# Nanobody mutations at a helical surface of tryptophanase

The target is a Mycobacterium tryptophanase, or possibly one domain of it. The binding site is largely helical, with adjoining loops, and mixes charged and nonpolar side chains.

Target sequence: MSTSDEVTFAWALTTEAHELFTPRERAWICITLGAGDSTRVVEHLLNAIAKHELTLTDDLVDSAFDWFVGFMGTDKEPRLRALVKSLRSPPLTPPQTSADWLPRAQRVVRRVPRTR

Starting nanobody (VHH) sequence: DVQLVESGGGLVNPGGSLRLSCAASGRTIRRFAMGWFRQAPGKEREFVVAIRKDGRTDDAVSLEGRFTISRDNAKNTVYLQINSLRPEDTAVYYCASGYIGDGNNPADERLYFYWGQGTLVTVSS

Co-folded model of the target and the binder:
């Protein structure tokens, strides 16, 4: 993941995890992103998501791994590797049984974060 | 989680060609980087070739372009085409999936989070 995409990723995580945070914590996220410390916000969000076992879309899990590989070779690597490996995504559609026609609505729709 | 299963290994004559397959299940490979590694008897595992999610490829220079990776996201499968086989190509070939950023070395095994059990290729001497 490029550094330019990290802010977009932080907003996507904020949208997904919005129910985990008080209004004060959401304000901290907004202020910290505005100050340019998007790396700190992403790590904070992923820790909260992992702690509360919030399920992420496959796209967000992939984005978390793309974010992590930028820290390979740094002293943060072992901790961040464990963090992103702990993230949860929805299971794939079960292997084919006659009941596999169940609704495809299991996919959660994500919105890109909006500014006002 | 992702499960990877290699197939297509076997005994081949020098100068021949072989195509290995790696079928993925559990998750689509569309957003993964995919790679092939090999381990000859008594040697450390070594990088062969990788393909990024955008289709760019990287290969080990020492292998002289004889190894070509391709992906078919619709079949959730990755292929390794091996041409001009030599006895020193005898090894277990492993498929792996992971994520490769612009500053990463594709040969770094720590980028690959899921690995197959391998398929044996034997080139007669």
């Amino acid at each position: 993941m490029s550094t330019s995409d990290e802010v977009t990723f932080a907003w996507a995580l904020t949208t997904e995890a919005h129910e985990l945070f008080t209004p004060r914590e959401r304000a901290w996220i907004c202020i910290t992103l505005g100050a340019g410390d998007s790396t700190r916000v992403v790590e904070h969000l992923l820790n909260a998501i992992a702690k509360h076992e919030l399920t992420l879309t496959d796209d967000l899990v992939d984005s978390a791994f793309d974010w992590f590989v930028g820290f390979m070779g740094t002293d943060k690597e072992p901790r961040l590797r464990a963090l992103v490996k702990s993230l949860r995504s929805p299971p794939l559609t079960p292997p084919q049984t006659s009941a596999d026609w169940l609704p495809r609505a299991q996919r959660v729709v994500r919105r890109v974060p909006r500014t006002r | 989680d992702v499960q990877l299963v290699e197939s297509g290994g076997g005994l081949v004559n020098p100068g021949g060609s072989l195509r290995l397959s790696c079928a993925a299940s559990g998750r689509t490979i569309r957003r993964f980087a995919m790679g092939w590694f090999r381990q000859a008897p008594g040697k450390e595992r070594e990088f062969v070739v990788a393909i990024r999610k955008d289709g760019r490829t990287d290969d080990a220079v020492s292998l002289e372009g004889r190894f070509t990776i391709s992906r078919d996201n619709a079949k959730n499968t990755v292929y390794l085409q091996i041409n001009s086989l030599r006895p020193e190509d005898t090894a277990v070939y492993y498929c792996a999936s992971g994520y490769i950023g612009d500053g990463n070395n594709p040969a770094d095994e720590r980028l690959y989070f899921y690995w197959g059990q391998g398929t044996l290729v034997t080139v007669s001497s």

Every structure and binding outcome here comes from prediction, not measurement. Numbering is sequential along each chain and follows no antibody scheme. Each mutant is made from the running best and compared with it, and its mutations are dropped unless stated otherwise.

## 1. R27N and Y99M

The predicted grip of the R27N/Y99M mutant loosens greatly. Originally, binder Arg27 in CDR1 forms a salt bridge with target Asp62, while Tyr99 in CDR3 hydrogen-bonds to that aspartate and rests against it and target Phe65. The mutant cannot be placed reliably, plausibly because asparagine lacks the charge and methionine the hydroxyl-bearing ring.

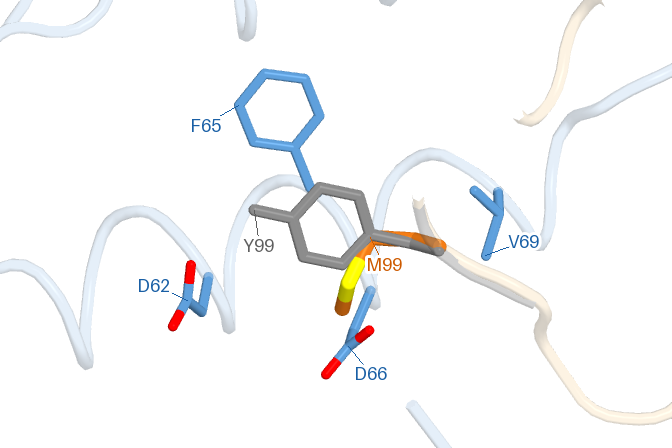
Y99M is overlaid on the earlier pose, with the old side chain gray, the new one orange, and target Asp62, Phe65, Asp66 and Val69 blue. Here and below, any dashes link polar atoms that lie close in one sampled model; the text goes by what most predictions agree on, which may be fewer bonds.

## 2. R56K and R110K

R56K with R110K is expected to weaken binding. Binder Arg56 in CDR2 has no steady partner, whereas Arg110 in CDR3 lies against target Met72, pairs with Glu77 and hydrogen-bonds through its backbone to Arg81. Lysine preserves charge, so arginine's shape may matter, although the new pose is uncertain.

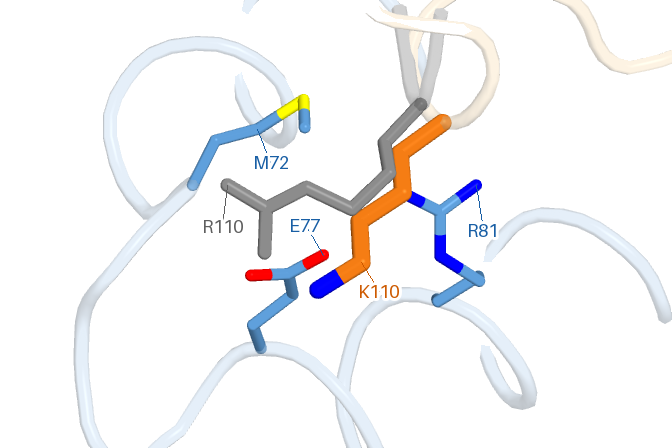
R110K is shown with target Met72, Glu77 and Arg81.

## 3. Y99V and F113R

The binder receives Y99V and F113R, and predicted binding declines steeply. Binder Phe113 in CDR3 sits against target Phe65, Phe68 and Arg81, sharing Phe65 with binder Tyr99. No dependable pose emerges, perhaps because two rings are removed and a charge is brought to a largely nonpolar patch.

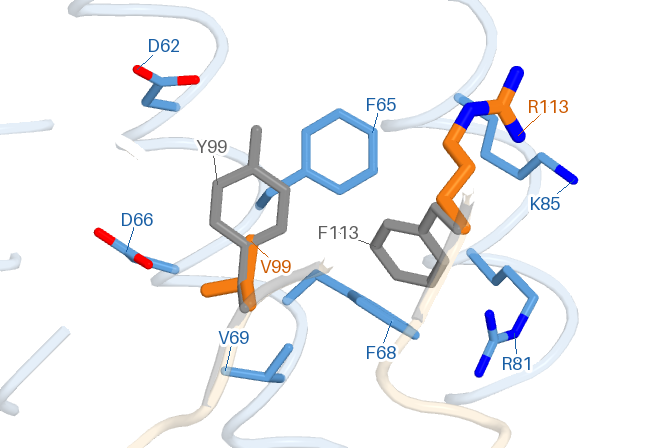
F113R and Y99V are overlaid on the earlier pose near target Asp62, Phe65, Phe68 and Arg81.

## 4. L111I

With L111I in place, the target is predicted to be engaged better than by the running best. Binder Leu111 in CDR3 contacts target Val69 and Met72; isoleucine retains only Met72. However, the pose shifts and binder Arg30 gains a salt bridge to target Asp59, suggesting an indirect benefit of the differently branched side chain. L111I is carried forward.

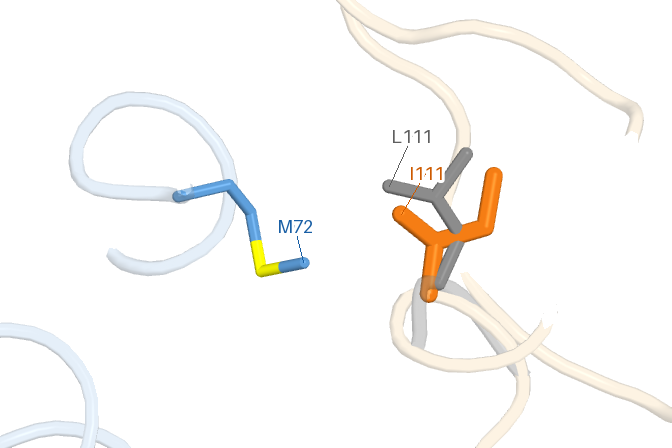
L111I is shown beside target Met72, with the old binder overlaid on the new pose.

## 5. F113I

The change F113I makes the binder's modelled hold much looser. Binder Phe113 contacts target Phe65, Phe68, Val69 and Lys85 in the running best, but isoleucine yields no trustworthy arrangement. Hydrophobicity alone seems insufficient without a broad aromatic face.

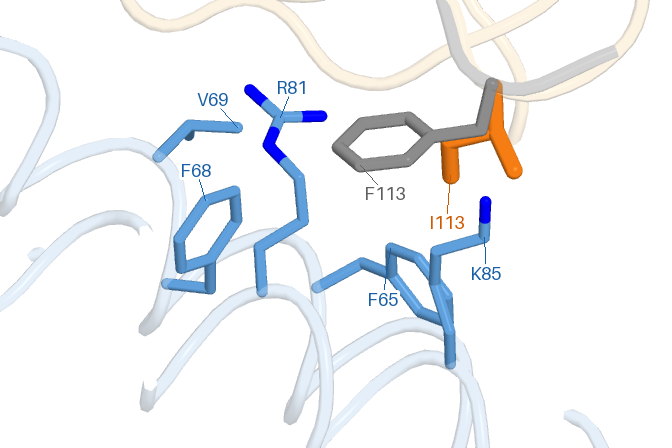
F113I is overlaid on the earlier pose near target Phe65, Phe68 and Val69.

## 6. G55D and R56T

Where G55D and R56T are made, predicted affinity falls sharply. Binder Gly55 has no stable contact, and binder Arg56 lies near the like-charged target Arg110. Relieving that repulsion might seem helpful, so these contacts do not explain the loss, and the mutant's placement is unresolved.

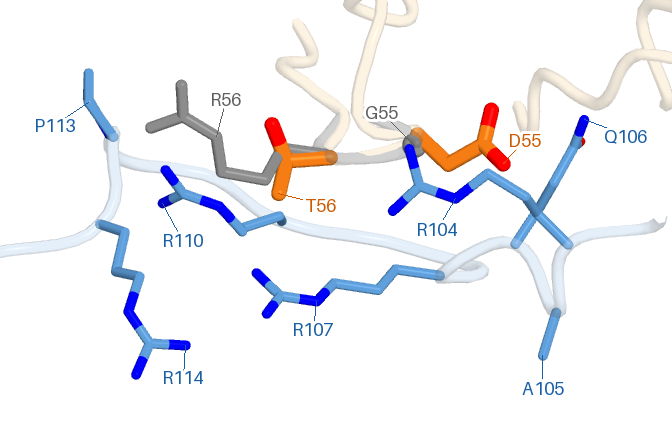
R56T and G55D are overlaid on the earlier pose near target Arg107, Arg110 and Arg114.

## 7. R31L and G101D

The computed grip of the R31L/G101D mutant loosens markedly. Binder Arg31 in CDR1 forms salt bridges with target Asp59 and Asp66, hydrogen-bonds to Ser63 and the Asp59 backbone, and leans on Asp62. Binder Gly101 only grazes target Val69. No clear pose results; both mutations probably make the binder less suited to an acidic surface.

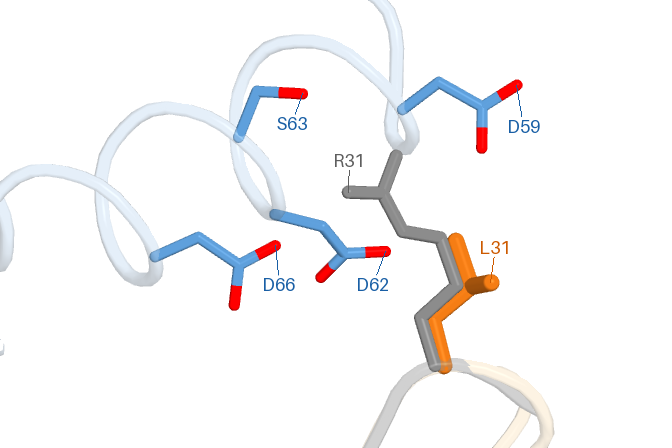
R31L is overlaid on the earlier pose near target Asp59, Asp62, Ser63 and Asp66.

## 8. R30Y and F32Y

R30Y with F32Y is expected to weaken binding greatly. Binder position 30 trades its salt bridge with target Asp59 for contact with target Pro95 and Trp101, while position 32 still only brushes target Asp62. The binder shifts, and its Arg27 loses target Asp58 and Asp62. New salt bridges elsewhere apparently do not compensate.

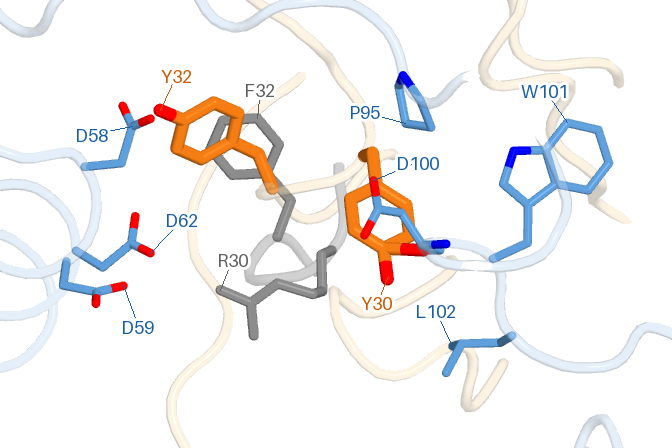
R30Y and F32Y are shown with target Asp59, Asp62, Pro95 and Trp101.

## 9. R31I and R56S

R31I and R56S are introduced, and the predicted outcome is a large decline. Binder Ile31 rests against target Val61 and Asp62 without arginine's polar network, and binder Ser56 skims target Arg111. The pose moves, separating binder Arg27 from its aspartate partners. Lost charge pairing is a likely cause.

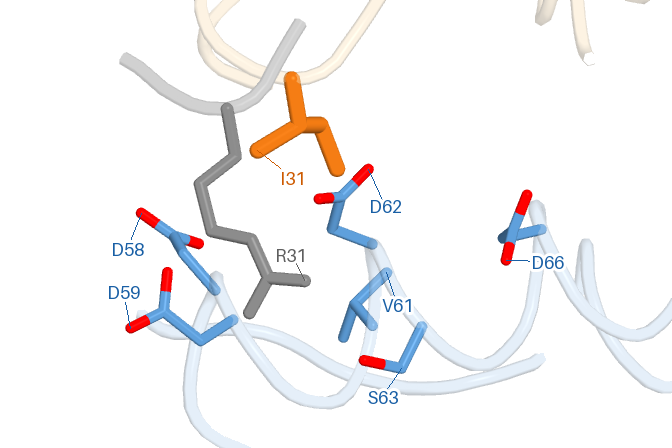
R31I is shown with target Asp59, Val61, Asp62 and Asp66.

## 10. R31Q

With R31Q alone, modelled engagement is far worse than in the running best. Glutamine can hydrogen-bond but cannot reproduce the salt bridges to target Asp59 and Asp66, and no convincing pose is found. This suggests that binder position 31 needs arginine's charge or reach.

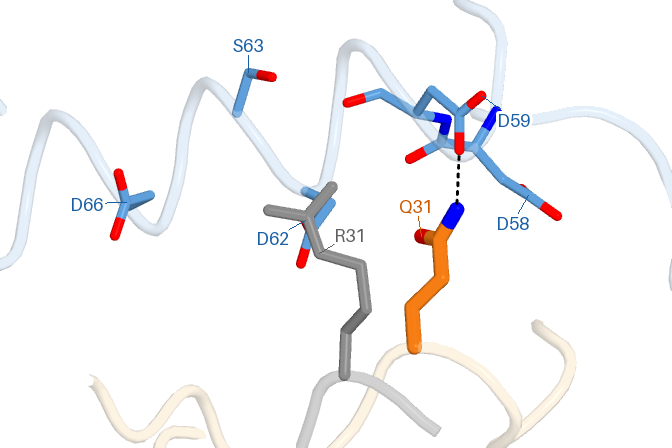
R31Q is shown with target Asp59, Ser63 and Asp66.

## 11. D59L

The change D59L leaves the predicted hold much looser. Binder Asp59 in CDR2 lightly touches target Arg110 and Arg111; leucine similarly grazes target Arg111 and Val112. The cost may come from the accompanying shift, in which binder Arg27 and Arg30 lose salt bridges, although binder Lys53 gains one with target Asp62.

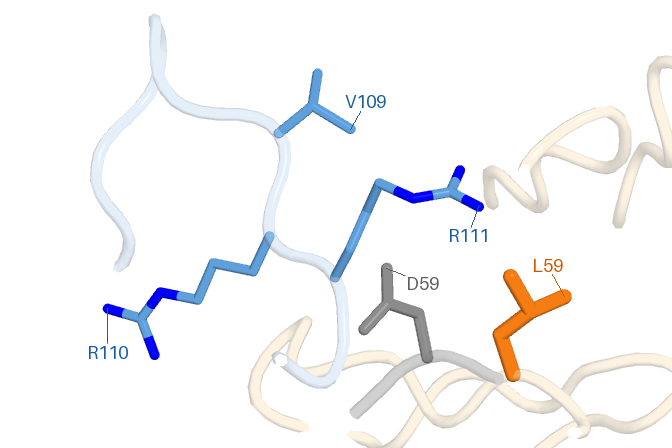
D59L is shown with target Val109, Arg110 and Arg111.

## 12. R110Q

Where R110Q is made, computed affinity drops steeply. Binder Arg110 pairs with target Glu77 and lies along Met72, whereas the mutant has no well-defined pose. Shorter, neutral glutamine presumably cannot fill both roles.

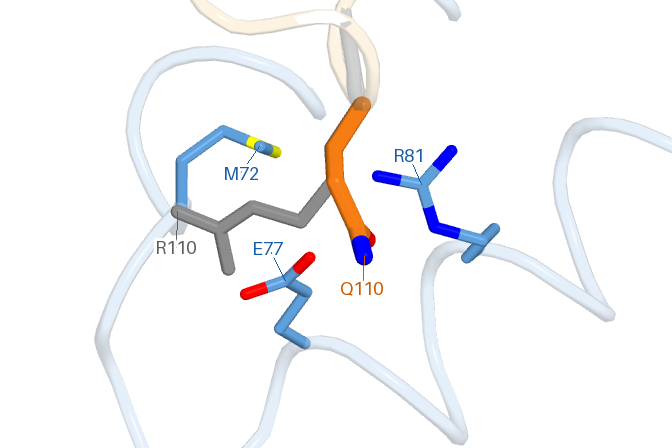
R110Q is overlaid on the earlier pose near target Met72, Glu77 and Arg81.

## 13. G55N and D58N

The predicted grip of the G55N/D58N mutant loosens. Binder position 55 remains without a steady partner, and binder position 58 loses faint contact with target Arg110 and Val112. A shift also breaks binder Arg27's hydrogen bond to the backbone of target Asp58, which may contribute.

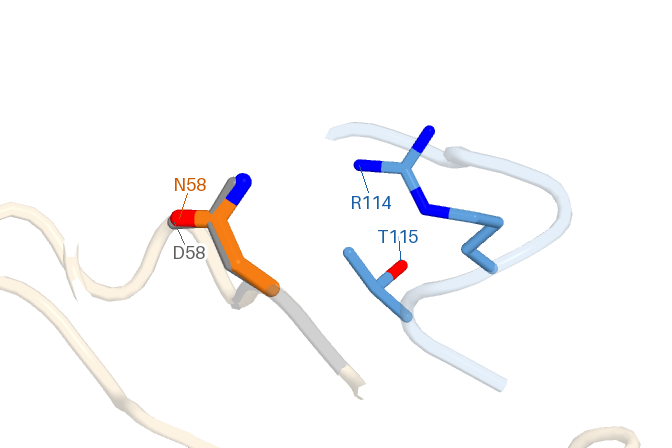
D58N is shown near target Arg114 and Thr115, with the old binder overlaid on the new pose.

## 14. D58E

D58E is expected to weaken binding severely. Binder Glu58 keeps the charge but loses aspartate's marginal contacts. As the pose moves, binder Arg27 and Arg30 lose their salt bridges to target Asp58 and Asp59, respectively, so the damage appears indirect.

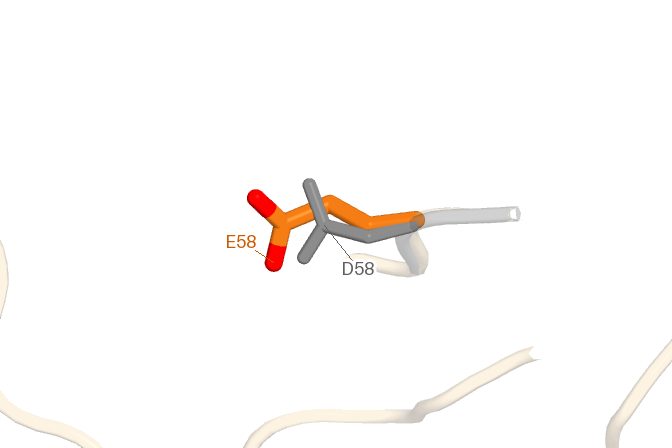
D58E is shown with the old binder overlaid on the new pose and no target residue close enough to draw.

## 15. F32R and R56K

The binder receives F32R and R56K, and predicted binding improves greatly. Binder Phe32 scarcely reaches target Asp62, but Arg32 forms a salt bridge with it. Binder Lys56 has no steady contact, ending the close approach to target Arg110. In the shifted pose, binder Arg27 releases target Asp62 and the Asp58 backbone and hydrogen-bonds to Ser89. Added attraction and reduced repulsion may both help, but neither mutation is tested alone. Both are carried forward.

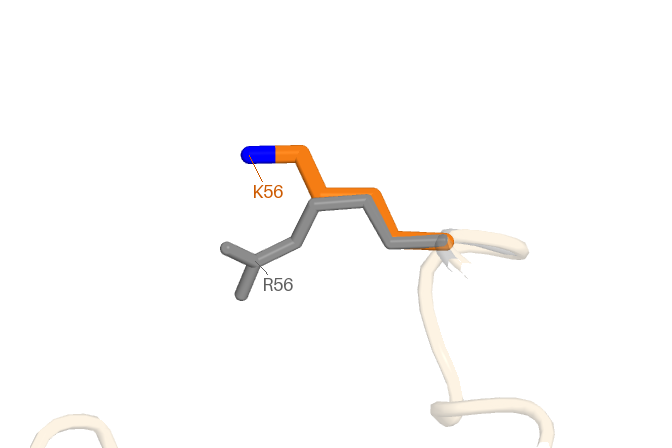
R56K is shown with the old binder overlaid on the new pose and no target residue within drawing distance.

## 16. R110Y and F113R

With R110Y and F113R in place, predicted engagement is far worse than in the running best. The mutations remove the charge paired with target Glu77 and the ring covering target Phe65, Phe68 and Val69. Each replacement probably mismatches its surroundings, though the mutant cannot be positioned with confidence.

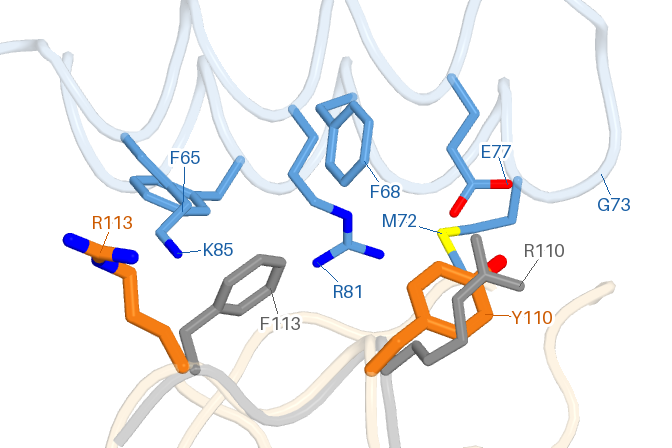
F113R and R110Y are overlaid on the earlier pose near target Phe65, Phe68, Met72 and Glu77.

## 17. R27Y and F113E

The changes R27Y and F113E make the computed hold far looser. Tyrosine cannot retain binder Arg27's salt bridge to target Asp58, and glutamate would bring a charge against target Phe65, Phe68 and Val69. Either could be responsible, and no reliable pose distinguishes them.

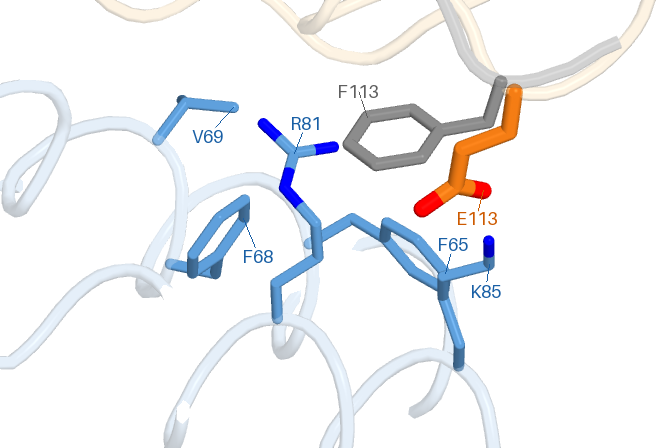
F113E is overlaid on the earlier pose near target Phe65, Phe68 and Val69.

## 18. Y99H

Where Y99H is made, predicted affinity falls substantially. In a shifted pose, binder His99 still contacts target Asp62 and Phe65, but loses Val69 and hydrogen-bonds to Asp66 instead of Asp62. Tyrosine's larger ring and hydroxyl seem better able to span the acidic and nonpolar surfaces.

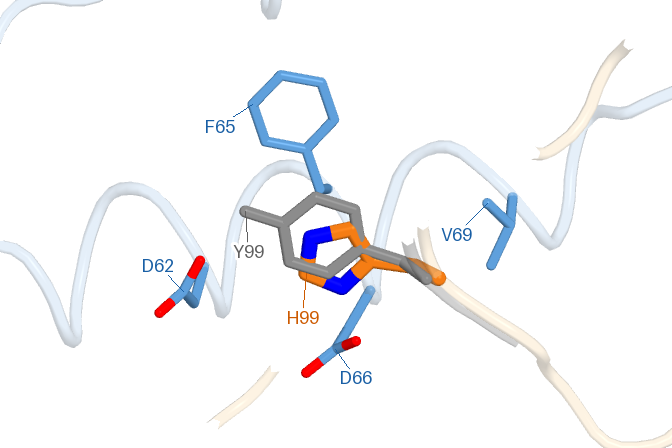
Y99H is shown with target Asp62, Phe65, Asp66 and Val69.

## The resulting design and the target's preferences

The best design overall is mutant 15, which carries F32R, R56K and L111I and is predicted to bind far better than the starting nanobody, with a confidently modelled interface.

Final sequence: DVQLVESGGGLVNPGGSLRLSCAASGRTIRRRAMGWFRQAPGKEREFVVAIRKDGKTDDAVSLEGRFTISRDNAKNTVYLQINSLRPEDTAVYYCASGYIGDGNNPADERIYFYWGQGTLVTVSS

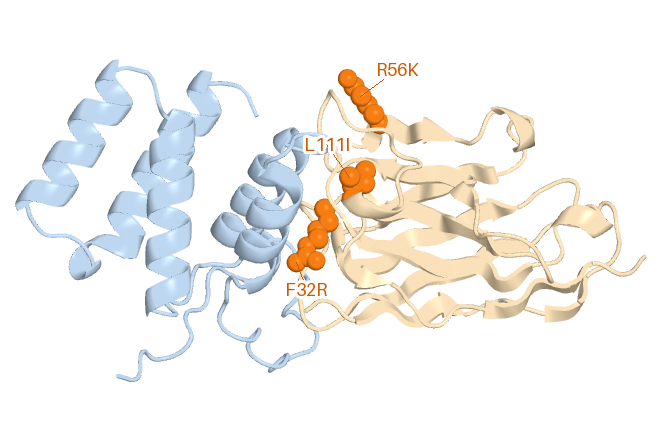
The final complex is shown with the target pale blue, the binder pale orange, and side chains that differ from the start as orange spheres.

The predictions favor positive side chains facing the target's aspartates. Binder Arg27 pairs with target Asp58, Arg30 with Asp59, Arg31 with Asp59 and Asp66, Arg32 with Asp62, and Lys53 with Asp66. The evidence is most direct for Arg31, where even polar glutamine is a poor substitute.

In CDR3, they favor tyrosine at 99 and phenylalanine at 113 over the patch around target Phe65 and Val69, isoleucine at 111 against target Met72, and arginine at 110 reaching target Glu77. Binder Asn104 hydrogen-bonds to the backbone of target Val69, but its importance is untested.

The predictions disfavor neutralizing the interface arginines and replacing the rings at 99 and 113 with smaller, aliphatic or charged side chains. They also favor retaining binder Asp58 and Asp59: despite their slight contact with the target, mutations there are accompanied by shifts that cost CDR1 some of its polar contacts.